# Interface variants of a minibinder against a bacterial acyl-CoA thioesterase

The target was a bacterial acyl-CoA thioesterase.

Target sequence: MATSDKVEATIDHGPVTIEGHGTFFHRLHSRVRSYDVDRQGIVHNAVYLYWLEAARIEYFRDIGVPIDRQSFVTKHRFVVASTEIAYKMAAQFDDAYTVFTRVSFVKNSSFGFEHVIRHENGTVLATAKSVLVHLNPASNRPERIPDSYRTLIREFEGDAVVLSE

Starting binder sequence: SDDDDENETTTSSLQLTYNKKGNISEYALLIVIHRGNREVIYTLAQKFEKDEGAMTDKEFFDFLYDLFDDLKDMFPDYDLDRFIN

Predicted structure:
């Protein structure tokens, strides 16, 4: 397994403004893999959704939400209720890309993610918005997003995030 | 088949399973909208293994309507009221 580690996803933080899309503080950098593409070498649409999921998980981890095998199952559960994705440019095998992620609002039991997926050359490949719902892990009923998570999000996003009940 | 008609397609379903107390013990909501270069997927499914998690009709539909209010705020261009009326 001499070189299997050379293409790992990496994360960085700090403000980046994308023209027409605003400012993001969280970035996940990665590369298109052979298993991401169809017979034409083009990333299958569903793969973008997997990239969004990965970016959301790392966002939660980085702001201080406990994310591990046990806490994911036994603590607070967030499920995706909806995702809109706009496909701007086809991604191809071995393209390097970045997923920019922010939380735009937090309501009582739901909150919204916004994403831009950008090629390393600066071209926007896709944009996305997702709404997630917080569920009680024991009952699976919707419940209020804890104040501690609201605080973590506000501290990371600053004043741009809309917090309401 | 017409080129003009390929701009938007939709698929929607809501499935509910009831326990013997008459409460919703499982639900699956799916709405898929394709519009030009955009795809919107609404998918939310839960199963309540224990009766304490099961929802009455009122609880479930109150939750669903509140969720759709949030979805309409985020996705104003999709006329989401058509899926809840």
């Amino acid at each position: 397994m001499a070189t299997s580690d050379k293409v790992e996803a990496t994360i960085d933080h700090g403000p980046v403004t994308i023209e027409g899309h605003g400012t993001f503080f969280h970035r996940l950098h990665s590369r298109v893999r052979s298993y991401d593409v169809d017979r034409q070498g083009i990333v299958h649409n569903a793969v973008y959704l997997y990239w969004l999921e990965a970016a959301r998980i790392e966002y939660f981890r980085d702001i201080g939400v406990p994310i591990d095998r046990q806490s994911f199952v036994t603590k607070h559960r967030f499920v995706v209720a909806s995702t809109e994705i706009a496909y701007k440019m086809a991604a191809q095998f071995d393209d390097a890309y970045t997923v920019f992620t922010r939380v735009s609002f937090v309501k009582n039991s739901s909150f919204g993610f916004e994403h831009v997926i950008r090629h390393e050359n600066g071209t926007v490949l896709a944009t996305a918005k997702s709404v997630l719902v917080h569920l009680n892990p024991a009952s699976n009923r919707p419940e209020r997003i804890p104040d501690s998570y609201r605080t973590l999000i506000r501290e990371f996003e600053g004043d741009a995030v809309v917090l309401s009940e | 088949s017409d080129d003009d008609d390929e701009n938007e397609t939709t698929t929607s379903s809501l499935q509910l399973t009831y326990n013997k107390k008459g409460n919703i013990s499982e639900y699956a909501l799916l709405i898929v909208i394709h519009r030009g270069n955009r795809e919107v997927i609404y998918t939310l499914a839960q199963k309540f293994e224990k009766d304490e998690g099961a929802m009455t009709d009122k609880e479930f539909f109150d939750f669903l309507y509140d969720l759709f209010d949030d979805l309409k705020d985020m996705f104003p261009d999709y006329d989401l009221d058509r899926f809840i009326n």

All structures and outcomes below are computed predictions, untested by experiment.

## Candidate 1

The first candidate had valine in place of Glu39 and tyrosine in place of Phe75. In the starting binder, strand residue Glu39 paired backbones with target Ile85 and hydrogen-bonded to Tyr87, while loop residue Phe75 lay against target Glu84, Lys129 and Val131. The prediction: a better binder, which became the incumbent, or best design so far.

Val39 kept only the backbone pairing. Tyr75 retained the ring contacts and added hydrogen bonds to target Ser82 and the Lys129 backbone. Its hydroxyl plausibly helped, although neither swap was tried alone.

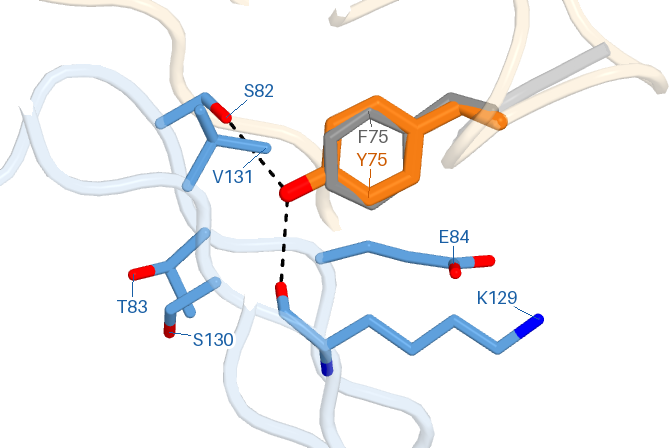
Tyrosine (orange) in place of binder Phe75 (gray), with target residues including Ser82, Glu84 and Lys129 in blue. Dashes in these pictures mark polar contacts in a single prediction; only those that persist from model to model count as bonds in the text.

## Candidate 2

Aspartate stood in place of Thr43, a strand residue whose backbone bonded to that of target Ala81. The modelled complex was about as tight as the incumbent's, and the swap was not kept.

Asp43 preserved the bond, and binder Leu44 came against target Ala81. A backbone contact probably depends little on the side chain.

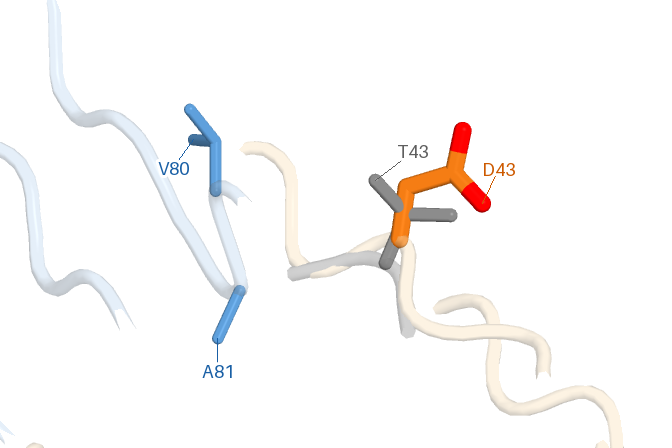
Aspartate in place of binder Thr43, beside target Val80 and Ala81.

## Candidate 3

Leucine was put in place of Ala54, whose loop backbone hydrogen-bonded to target Arg141. Introduced into the incumbent, the swap produced a predicted loss in binding and was dropped.

That bond survived, but binder Phe48 exchanged contact with target Arg141 for Ser139, and new hydrogen bonds appeared elsewhere. The larger side chain may have disturbed local packing, though the contacts gave no clear explanation.

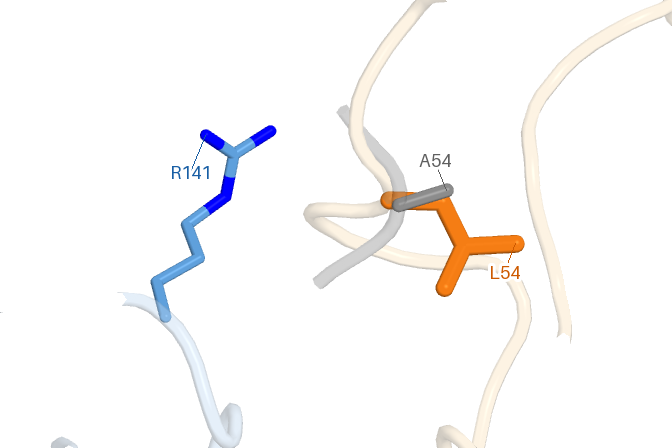
Leucine in place of binder Ala54, with target Arg141.

## Candidate 4

This candidate combined histidine in place of Arg38 with phenylalanine in place of Tyr75. Strand residue Arg38 formed a salt bridge with target Glu84 and touched Ala86; binder Tyr75 hydrogen-bonded to target Ser82 and Lys129. With both swaps, affinity was expected to fall steeply, so the incumbent stood.

His38 touched only target Ala86, and Phe75 kept most of its packing but lost the hydrogen bonds. This agreed with a useful hydroxyl at position 75, but the missing salt bridge could also have contributed.

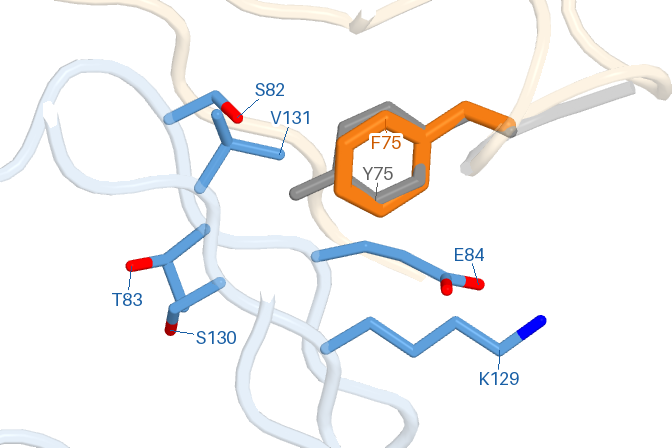
Phenylalanine in place of binder Tyr75, near target Ser82, Glu84 and Lys129.

## Candidate 5

Lysine went in place of Gln46, a strand residue resting on target Leu135. Bearing this swap, the binder was predicted to bind less strongly, and glutamine stayed.

Lys46 touched target Leu135 and Asn140, while binder Phe48 again moved from target Arg141 to Ser139. A positive charge may be unwelcome near target Arg77.

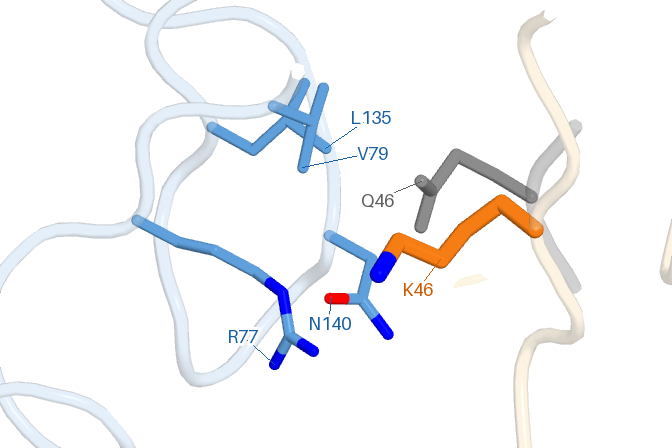
Lysine in place of binder Gln46, among target Arg77, Leu135 and Asn140.

## Candidate 6

Glutamate was tried in place of Asp70, a helix residue that formed a salt bridge with target Lys107 and a hydrogen bond with Ser110. The computed result: a far worse binder, which was discarded.

It could not be placed reliably on the target, so its contacts were unknown. Since charge was conserved, the site probably depends on aspartate's shorter reach.

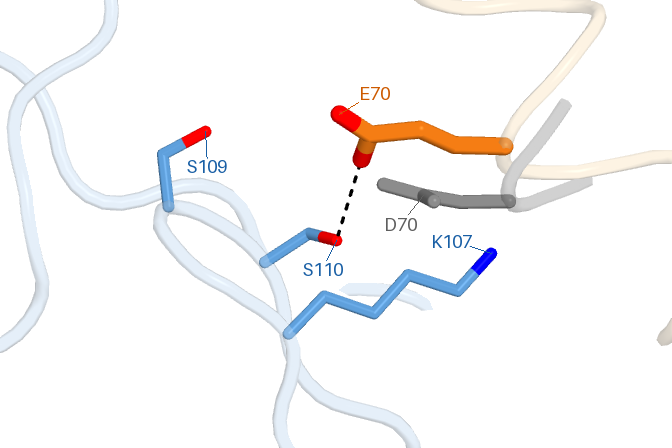
Glutamate in place of binder Asp70, with target Lys107, Ser109 and Ser110.

## Candidate 7

This candidate had phenylalanine in place of Thr43, the backbone partner of target Ala81. The complex was predicted to be about as tight as before, leaving the incumbent unchanged.

Phe43 made the same backbone bond and nothing more. Tolerance of both an acid and an aromatic ring suggested that this side chain contributes little to the interface.

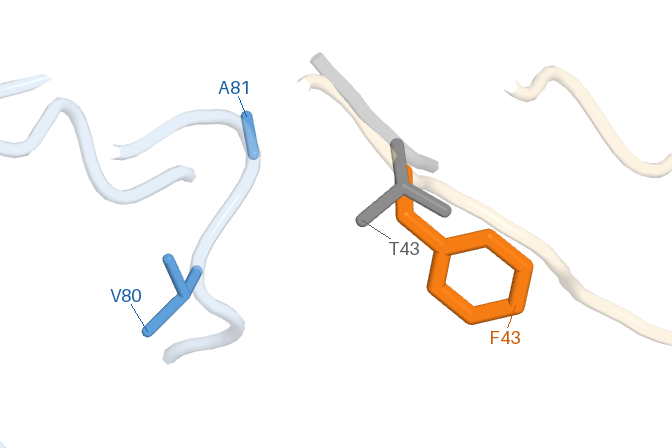
Phenylalanine in place of binder Thr43, beside target Val80 and Ala81.

## Candidate 8

Asparagine stood in place of Glu59, which formed a salt bridge from the helix to target Arg141. Made in the incumbent, the swap brought a computed loss in binding and was set aside.

Asn59 only grazed that arginine, and binder Phe48 lost contact with it. The neutral, shorter amide presumably could not hold the arginine as the carboxylate had.

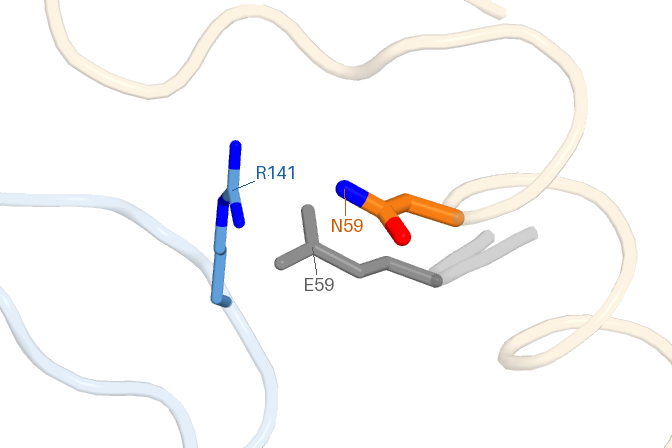
Asparagine in place of binder Glu59, with target Arg141.

## Candidate 9

Aspartate was put in place of Met74, a helix residue nestled against target Phe105, Gly112, Lys129 and Val131. With this swap, affinity was predicted to drop sharply, and methionine was retained.

Asp74 traded those contacts for a salt bridge with target Lys107. The binder shifted, and its Phe48, Gly53 and Ala54 all parted from target Arg141. The ion pair apparently could not compensate for uncovering a largely nonpolar patch.

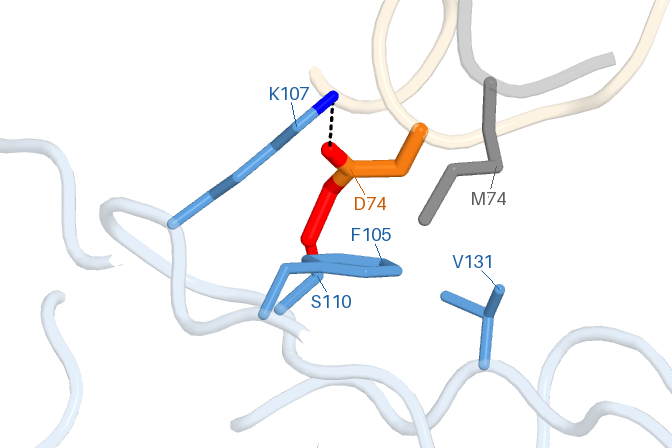
Aspartate in place of binder Met74, near target Phe105, Lys107 and Val131, with the old binder overlaid on the new pose.

## Candidate 10

Aspartate in place of Thr43 was paired with phenylalanine in place of Tyr78. Thr43 bonded to the target Ala81 backbone, while loop residue Tyr78 touched and hydrogen-bonded to target Glu84. Bearing both swaps, the binder was modelled as binding less strongly, and neither was kept.

Asp43 held its backbone bond, but Phe78 made no lasting target contact, and binder Phe48 and Glu59 lost their interactions with target Arg141. Because Asp43 alone had been neutral, the missing Tyr78 hydroxyl was the likelier cause.

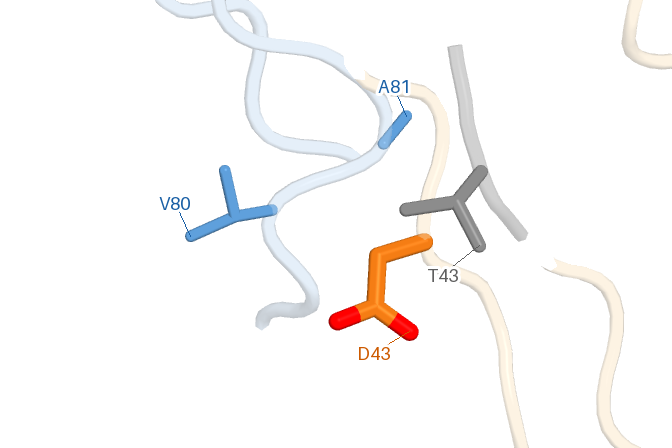
Aspartate in place of binder Thr43, with target Val80 and Ala81.

## Candidate 11

Tyrosine went in place of Asp70, the helix partner of target Lys107 and Ser110. The prediction: a much poorer binder, so the incumbent remained.

As with glutamate, no dependable binding arrangement emerged. Together, the two swaps suggested that this polar site suits a short acid and tolerates larger side chains badly.

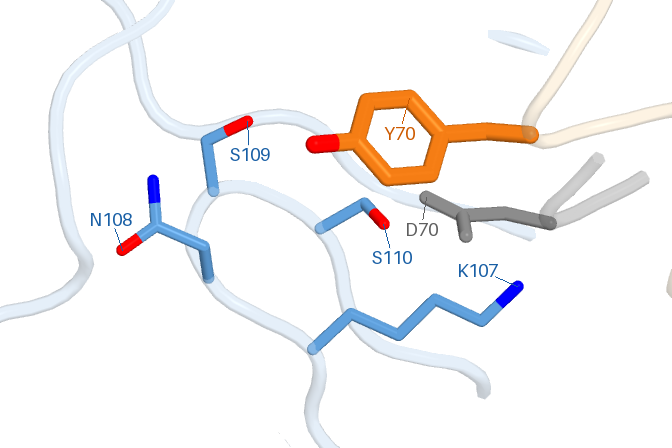
Tyrosine in place of binder Asp70, beside target Lys107 through Ser110.

## Candidate 12

Phenylalanine was tried in place of Met74, which covered target Phe105, Gly112, Lys129 and Val131. The computed complex was about as tight as the incumbent's, and the swap was not adopted.

Phe74 kept these contacts, reached target Glu114 and hydrogen-bonded through its backbone to target Lys129. Unlike aspartate, the ring seemed to supply the nonpolar cover this patch favors, though its extra contacts brought no evident benefit.

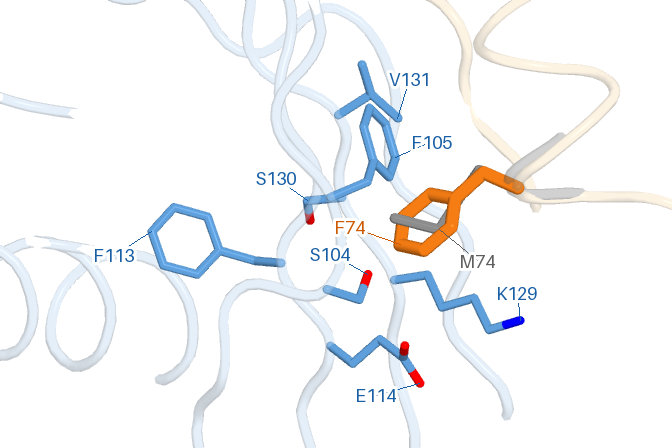
Phenylalanine in place of binder Met74, among target Phe105, Glu114, Lys129 and Val131.

## Candidate 13

Aspartate stood in place of Gly53, a loop residue whose backbone bonded to target Arg141. Introduced into the incumbent, it produced a predicted gain in binding and was carried forward.

Asp53 kept the bond and added contact with target Ser139. It may also have stiffened the loop or complemented the arginine's charge, although it formed no salt bridge.

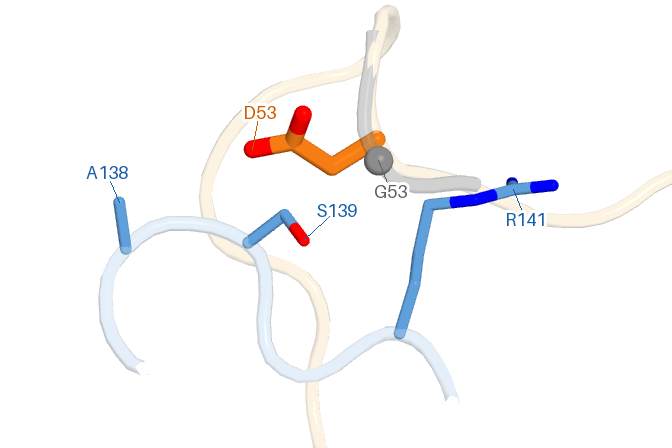
Aspartate in place of binder Gly53, near target Ala138, Ser139 and Arg141.

## Candidate 14

Isoleucine was put in place of Tyr42, a strand residue lying against target Ser82. With this swap, affinity was expected to rise substantially, and the candidate became the incumbent.

Ile42 touched the same serine. Elsewhere, binder Arg38 regained its salt bridge with target Glu84 while approaching the like-charged Lys88, and binder Lys47 lost a backbone bond to target Asn140. Beta-branched isoleucine favors strand geometry and may have steadied the pairing, but contacts alone did not explain so large a gain.

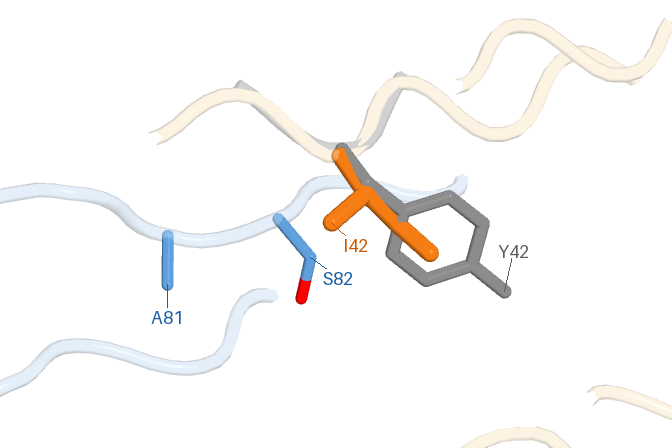
Isoleucine in place of binder Tyr42, beside target Ala81 and Ser82.

## Candidate 15

This candidate carried leucine in place of Val39 and phenylalanine in place of Leu71. Val39 paired backbones with target Ile85, and helix residue Leu71 touched target Val131. Bearing both swaps, the binder had essentially unchanged predicted binding strength, and the incumbent stood.

Leu39 added packing against target Ile85, and Phe71 extended to target Ala81 and Ser82. Among other changes, binder Arg38 lost its salt bridge and Tyr75 left target Val131, so gains and losses may have cancelled.

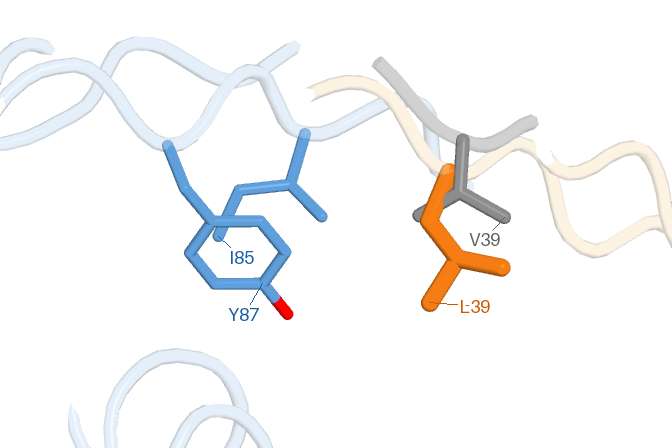
Leucine in place of binder Val39, with target Ile85 and Tyr87.

## Candidate 16

Glutamine went in place of Phe48, a strand residue resting against target Asn140 and Arg141. The modelled result: no appreciable change in binding, so phenylalanine stayed.

Gln48 hydrogen-bonded to the backbone of target Ser139 and Asn140, and binder Lys47 recovered its bond to the latter. Polar contacts apparently made up for the lost ring.

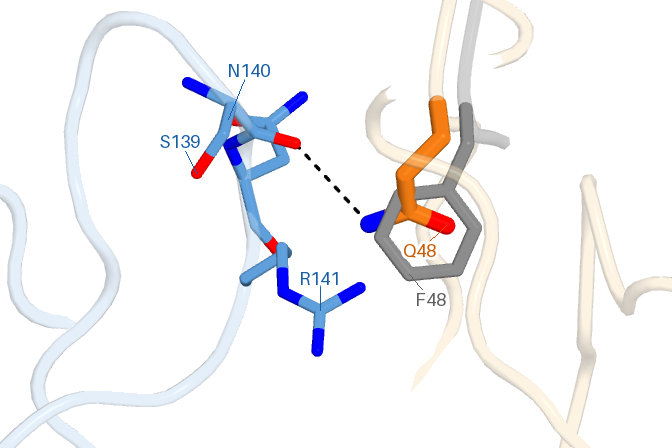
Glutamine in place of binder Phe48, near target Ser139, Asn140 and Arg141.

## The best design and what the predictions favor

Candidate 14 was best overall and was predicted to bind far better than the start. It carried Val39, Ile42, Asp53 and Tyr75.

Final binder sequence: SDDDDENETTTSSLQLTYNKKGNISEYALLIVIHRGNRVVIITLAQKFEKDEDAMTDKEFFDFLYDLFDDLKDMYPDYDLDRFIN

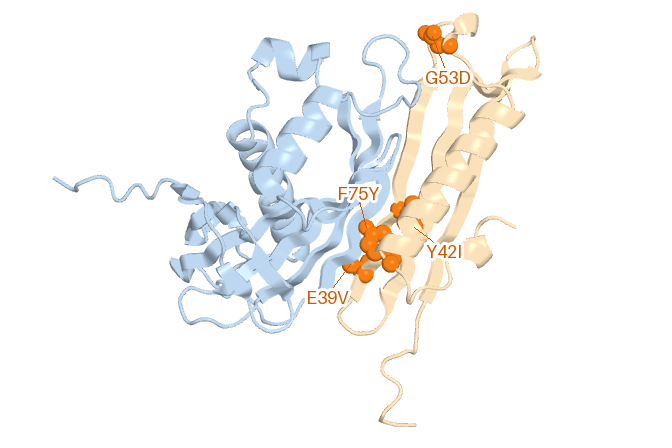
The final complex, with the target pale blue, the binder pale orange and side chains differing from the start as orange spheres.

The predictions favor a binder strand, around residues 37 to 43, that pairs its backbone with target Ala81 through Tyr87. Isoleucine is strongly preferred to tyrosine at binder position 42, whereas position 43 accepts very different side chains. Alongside the strand, tyrosines at 75 and 78 appear useful for hydrogen bonding to target Ser82, Lys129 and Glu84, and binder Arg38 supplies a salt bridge, though none of these three was varied alone.

On the binder helix, the models favor aspartate at 70 for target Lys107 and Ser110, and a large nonpolar residue at 74, methionine or phenylalanine, over target Phe105 and Val131. Around target Arg141, they favor binder Glu59, Asp53 and a small residue at 54, with either phenylalanine or glutamine at 48.

The single swaps most strongly disfavored are a larger side chain at 70 and aspartate at 74. The predictions also argue against lysine at 46, leucine at 54 and removing the charge at 59.